Mutating a minibinder against a bacterial DUF427 domain-containing protein

The target is a bacterial DUF427 domain-containing protein: MREPGPSHPITITPHPTPVRVRLGGRIVAETRRALKLCEAGYDPVLYLPREDVAADALGPNPKRTFCPYKGEAFYFDLTAGSATREAAAWSYENPFPAVARIRGHVAFYPDRVDAIEA

The starting binder is: GLDLADYMSDDMSDSQQRRAIIFFGRILLRKAKKFYRKLRRRGDHEIARSPKYAIKRVKRLRRKARDEDEDPEDVYDEMEDVREEYEELAENNQ

Computed backbone of the complex, before any changes:
Amino acid sequence: MREPGPSHPITITPHPTPVRVRLGGRIVAETRRALKLCEAGYDPVLYLPREDVAADALGPNPKRTFCPYKGEAFYFDLTAGSATREAAAWSYENPFPAVARIRGHVAFYPDRVDAIEA
Amino acid sequence: GLDLADYMSDDMSDSQQRRAIIFFGRILLRKAKKFYRKLRRRGDHEIARSPKYAIKRVKRLRRKARDEDEDPEDVYDEMEDVREEYEELAENNQ
């Protein structure tokens, strides 16, 4: 476990506007409580509360990745209508303490959904 | 794995230290680029951002190592930090 710092800063702040995720002609997630995670020189990522993601849109995926700063990422397939997108979303189910705020939140790959409106 | 200390000794001049750091940085850069391409091909774009950033950091540190105004010990320490992070990432995302 590595701690965020000057060489690898991480900030998590409330995202002030509604966020909608669209796939297959459907809104698969919608929230006013998204978190914006900014990390090092990376593009920001929006993390949406899992309760605001349509439960029937998330399917299990065995993919796992590890971030030394955030912990283990768990992946989900997204299904909406006839559209299925493999490993299109992820969640840190047991995030390291410095990023504990993203527990219970889901992020989406922009190129594996039809839109992320924020 | 990779170990920058294998290329360094206490009796090296500043010039020798700089050359060792630059050489090691080339090795680490090559490995980080290969790993980045592997993760991209697998669609692991969330985690692929880490070796992409490491590539940027190593390139900057190789430039710093050539700068006579930069203390080679400071450049060594920062390069070692990048190496440690890269090794942990690579070991856990095979």

Every structure and outcome here is a prediction model's reading of the interface, not a laboratory measurement.

What does H45→P + E46→D do to the starting binder, the first baseline? The modelled interface deteriorates sharply, leaving no reliable pose. In the baseline, both helix 2 residues touch target Y109, and E46 also forms a salt bridge with target K70. Proline removes a backbone hydrogen-bond donor and aspartate has less reach, so either could be responsible.

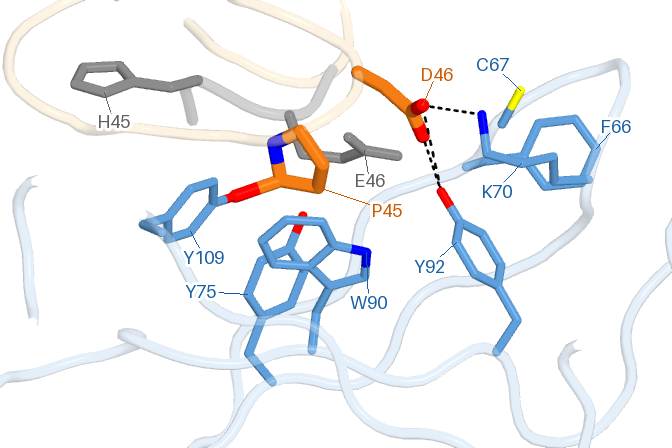
H45→P + E46→D, with old side chains gray, new ones orange, and target residues including K70 and Y109 blue. Here and below, any dashes link polar atoms that lie close in one sampled model; some don't hold up in repeat predictions, and the text doesn't count them.

How does E46→D + R57→K fare? Computed binding goes far down, and the binder's placement becomes uncertain. Binder R57 only grazes target S7, whereas E46 lies against target W90 and hydrogen-bonds to target Y92. Shortening E46 is the likelier cause.

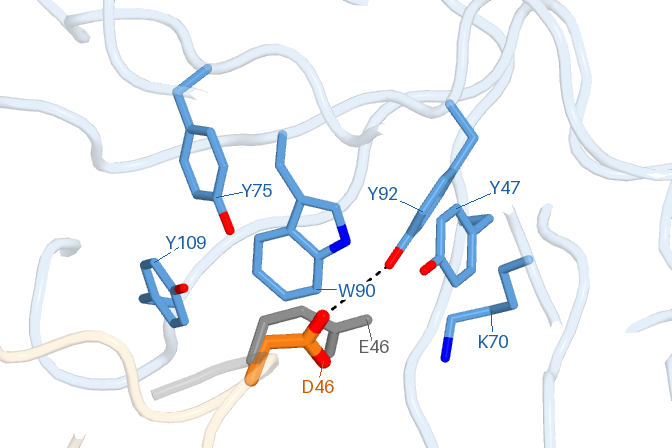
E46→D among target K70, W90, Y92 and Y109.

What about E46→M + D81→E? The pair is computed to be strongly unfavorable, with no dependable pose. Methionine cannot replace the salt bridge to target K70. Binder D81, on helix 3, pairs with target R2, and lengthening it may also cost something.

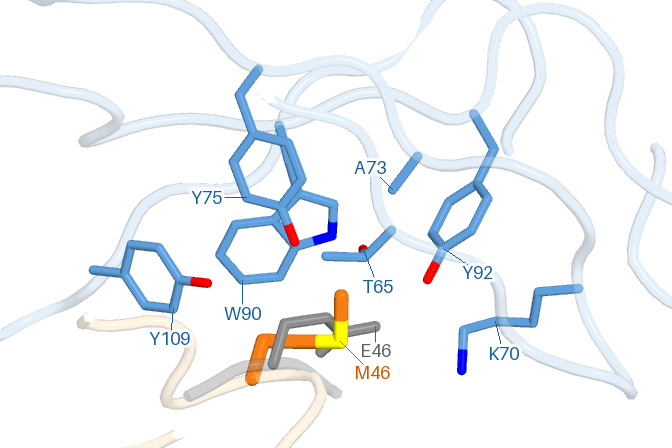
E46→M beside target K70, Y75, W90 and Y92.

What follows from D44→E + I47→L? The modelled interface deteriorates severely, and no clear docking emerges. In the baseline, loop residue D44 forms a salt bridge with target K63, while I47 on helix 2 rests on target T65, F66 and C67. Both mutations preserve chemical character, suggesting that length or branching matters here.

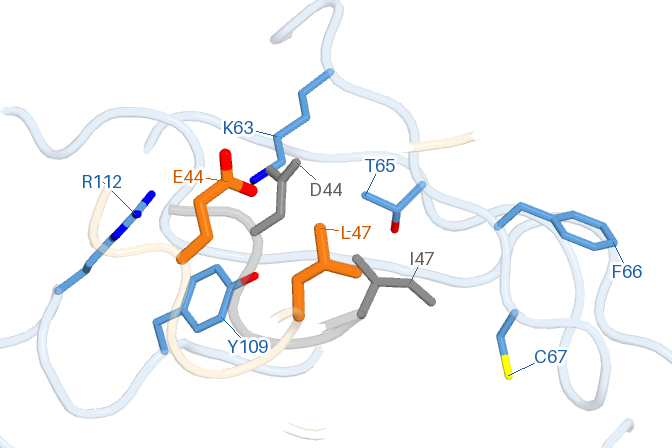
D44→E + I47→L near target K63, T65, F66 and C67.

Where does E46→D + N92→L lead? Computed binding goes steeply down, again without a trustworthy pose. Binder N92 normally touches target F66, a reasonable neighbor for leucine. Suspicion falls on aspartate 46, which has now failed with three different partners.

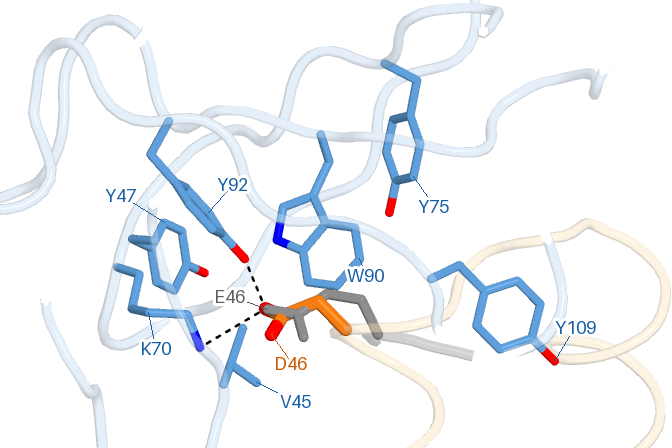
E46→D with target Y47, K70, W90 and Y92.

And I47→M + E88→I? This variant is computed to be highly unfavorable and cannot be placed reliably. It trades branched I47 for a flexible chain and removes the charge from helix 3 residue E88, which lies against target F66 and P68. This variant alone cannot separate the two effects.

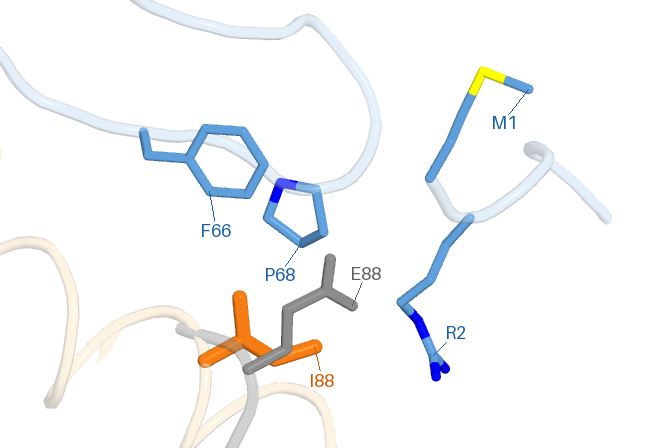
E88→I near target R2, F66 and P68.

What happens with H45→Y + S50→N? The modelled interface improves greatly, and this becomes the baseline. Tyrosine keeps histidine's packing and backbone hydrogen bond with target Y109, while offering a larger ring. Further along helix 2, serine only brushed target Y42, but N50 makes a backbone hydrogen bond with it. Either mutation may supply the gain, which comes despite binder R42 losing its hydrogen bond to target K63.

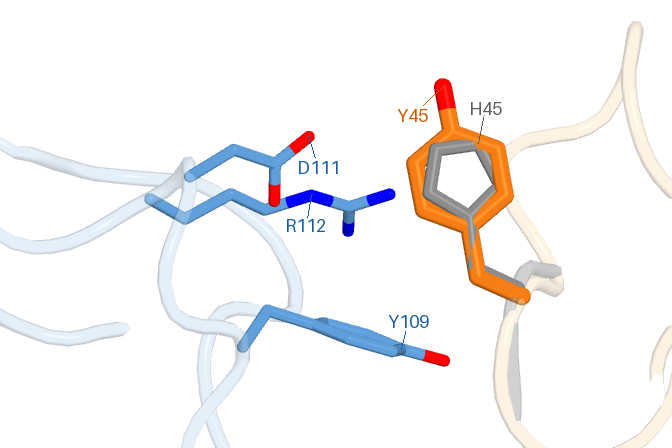
H45→Y beside target Y109, D111 and R112.

How does the baseline respond to E88→I + N92→H on helix 3? Computed binding goes up, and both mutations are carried forward. The partners stay the same: position 88 touches target F66 and P68, and position 92 touches F66. Isoleucine plausibly suits these nonpolar rings better than an acid does. In hindsight, methionine was probably the trouble in I47→M + E88→I.

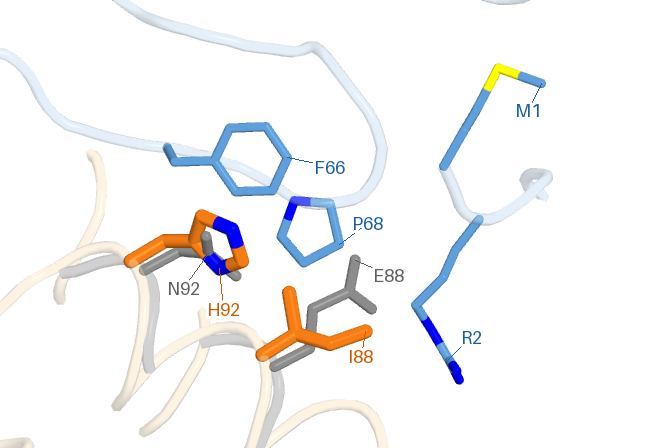
E88→I + N92→H with target F66 and P68.

What is the effect of E85→A + H92→W? The modelled interface deteriorates, so the baseline stands. On helix 3, alanine still touches target R2 but gives up glutamate's salt bridge to it, along with the packing and hydrogen bond to target Y69. Tryptophan stays against target F66, while binder I88 loses that contact. These losses seem to outweigh the backbone hydrogen bonds gained elsewhere.

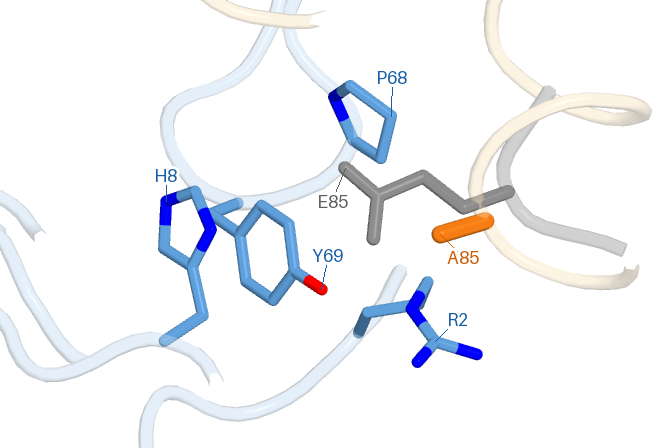
E85→A near target R2, P68 and Y69.

What comes of A54→L + A90→V, on helices 2 and 3? The pair is computed to be favorable and joins the baseline. Neither position touches the target steadily, before or after, so direct contacts do not explain the gain. Elsewhere, target R2 loses both a like-charged neighbor, binder R57, and a salt bridge with binder E84. The larger side chains might adjust the binder's own packing.

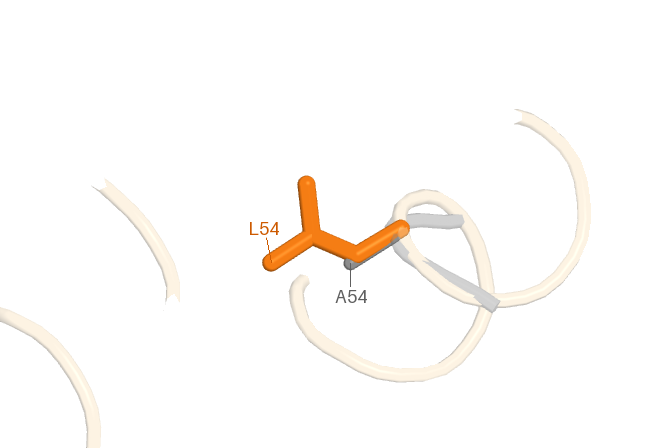
A54→L, with no target residue near enough to be drawn.

How does D6→L + I88→E turn out? Computed binding goes down, and neither mutation is kept. Binder position 6 sits in a loop with no lasting target contact. The restored glutamate forms a salt bridge with target R2 and still touches target P68, but both it and binder I47 lose contact with target F66. Nonpolar packing appears to be worth more here than another charge pair.

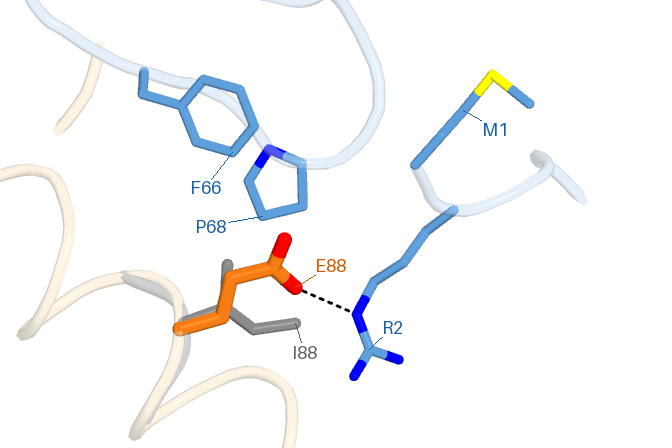
I88→E beside target R2, F66 and P68.

What does I47→V + N93→S bring? The modelled interface deteriorates badly. Valine, one carbon smaller, keeps contact with target T65 but no longer reaches F66 or C67. In the binder's terminal loop, serine loses asparagine's packing against target F66 and the hydrogen bond to its backbone. Binder I88 also leaves F66, so uncovering that ring is a likely cause.

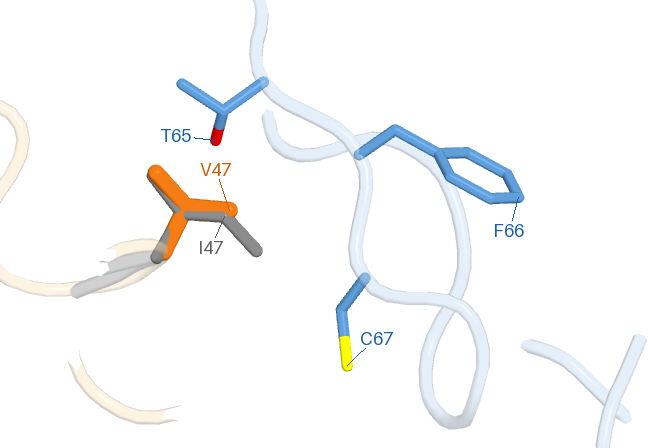
I47→V with target T65, F66 and C67.

What if the mutations are I47→F + I88→Q? They are computed to be very unfavorable, and the pose is unresolved. Phenylalanine may be too bulky for the space beside target T65, F66 and C67, while glutamine puts a polar group where isoleucine met target F66 and P68.

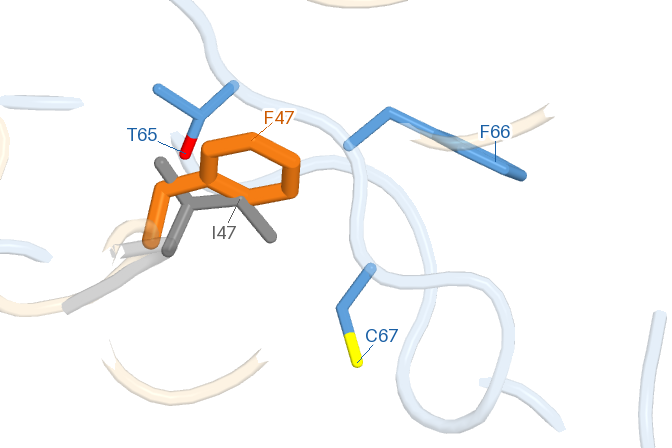
I47→F next to target T65, F66 and C67.

How about G43→A + E46→N? Computed binding goes down sharply, with no convincing bound arrangement. The baseline's G43 makes a backbone hydrogen bond with target R112, and alanine may restrict that loop's shape. Asparagine is shorter than glutamate and lacks the charge to pair with target K70.

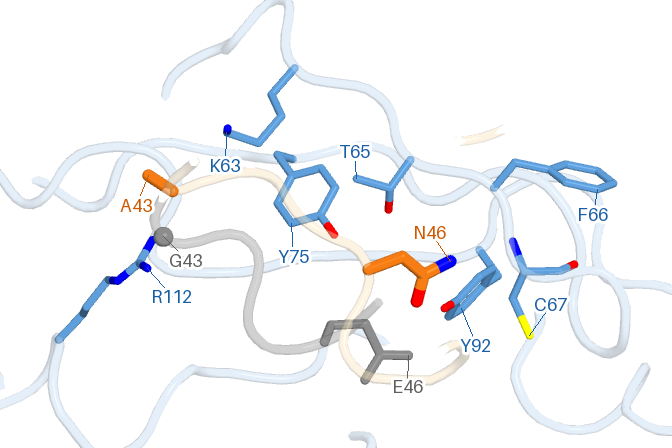
G43→A + E46→N laid onto the baseline's pose, near target K63, Y92 and R112.

What results from Y53→V + H92→I? The modelled interface deteriorates, and the baseline is retained. On helix 2, valine touches target H8 and A40 but loses tyrosine's contact with target Y42 and its hydrogen bond to the backbone of target S7. Isoleucine 92 still meets target F66, yet binder I47 slips off that residue and binder I88 off target P68. Either site could account for the decline.

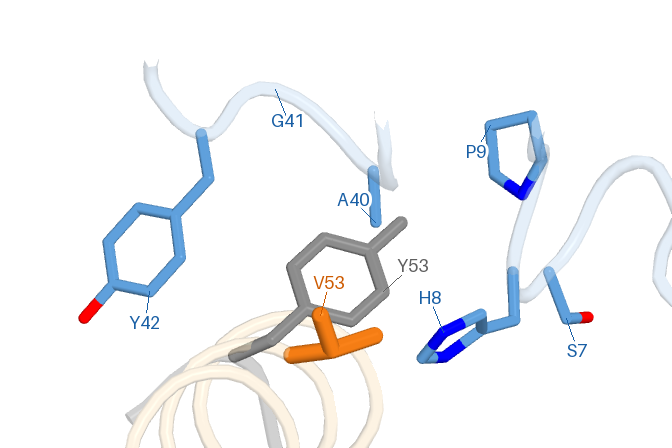
Y53→V among target S7, H8, A40 and Y42.

How does E84→N + N93→Y compare with the baseline? It is computed to be unfavorable. Binder N84, on helix 3, gains a hydrogen bond to target R2, which glutamate hardly touched. Tyrosine 93, however, finds no steady partner and forfeits both of asparagine's interactions with target F66. That loss, with reduced packing by binder D44, I47 and I88, probably outweighs the new bond.

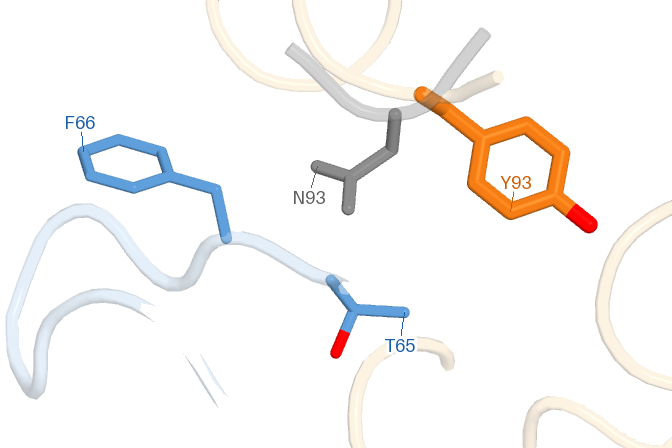
N93→Y near target T65 and F66.

What changes with R49→K + I88→N? Computed binding goes down a long way. On helix 2, lysine preserves arginine's packing and backbone hydrogen bond with target Y42. Asparagine only skims target F66 and P68, making position 88 the likelier source of the drop.

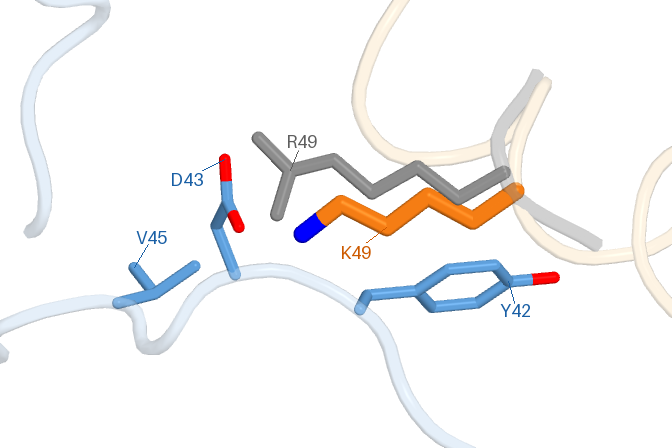
R49→K beside target Y42, D43 and V45.

What does D44→E + N50→F do? The modelled interface deteriorates drastically, and the binder has no well-defined placement. Phenylalanine lacks the polar side chain of N50, which hydrogen-bonds to target Y42, and may crowd the site. Glutamate could disturb the loop's fit against target K63 and T65, as it may have done alongside I47→L.

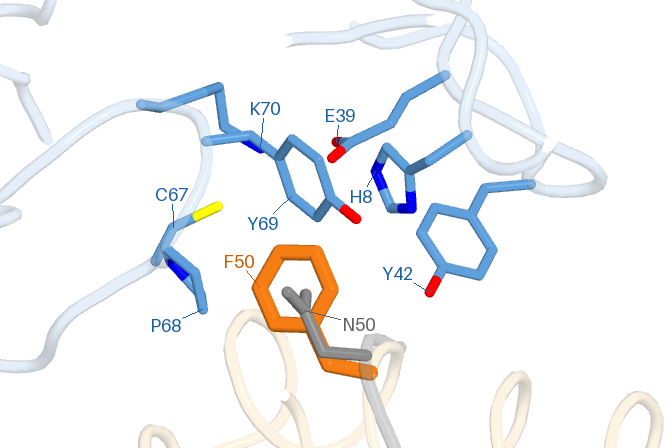
N50→F among target Y42, P68, Y69 and K70.

The best design overall carries H45→Y + S50→N + A54→L + E88→I + A90→V + N92→H. Its interface is confidently predicted, and its computed binding is far above that of the start.

Its sequence is: GLDLADYMSDDMSDSQQRRAIIFFGRILLRKAKKFYRKLRRRGDYEIARNPKYLIKRVKRLRRKARDEDEDPEDVYDEMEDVREEYEILVEHNQ

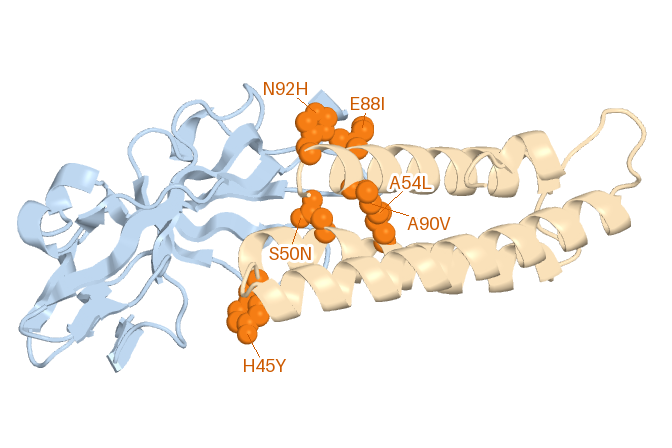
The final complex, with the target pale blue, the binder pale orange and side chains that differ from the start as orange spheres.

What does this target want from a binder? The predictions favor glutamate at binder position 46, long enough to pair with target K70 amid W90, Y92 and Y109. They also favor close cover of the target's T65 to P68 stretch, especially F66, by binder isoleucines 47 and 88, leucine 89, histidine 92 and a hydrogen-bonding asparagine 93.

Around these, the preferred binder sets tyrosine 45 against target Y109, and R49, N50 and Y53 around target Y42. Its acids D81 and E85 pair with target R2, while loop residues G43 and D44 meet target R112 and K63. Larger nonpolar residues at binder positions 54 and 90 may help indirectly.

Because mutations came in pairs, individual preferences remain inferences. The predictions argue against shortening or neutralizing binder E46, reshaping I47, lengthening D44, making position 88 polar, placing a bulky ring at 50, or giving up the hydrogen bonds of Y53, E85 and N93.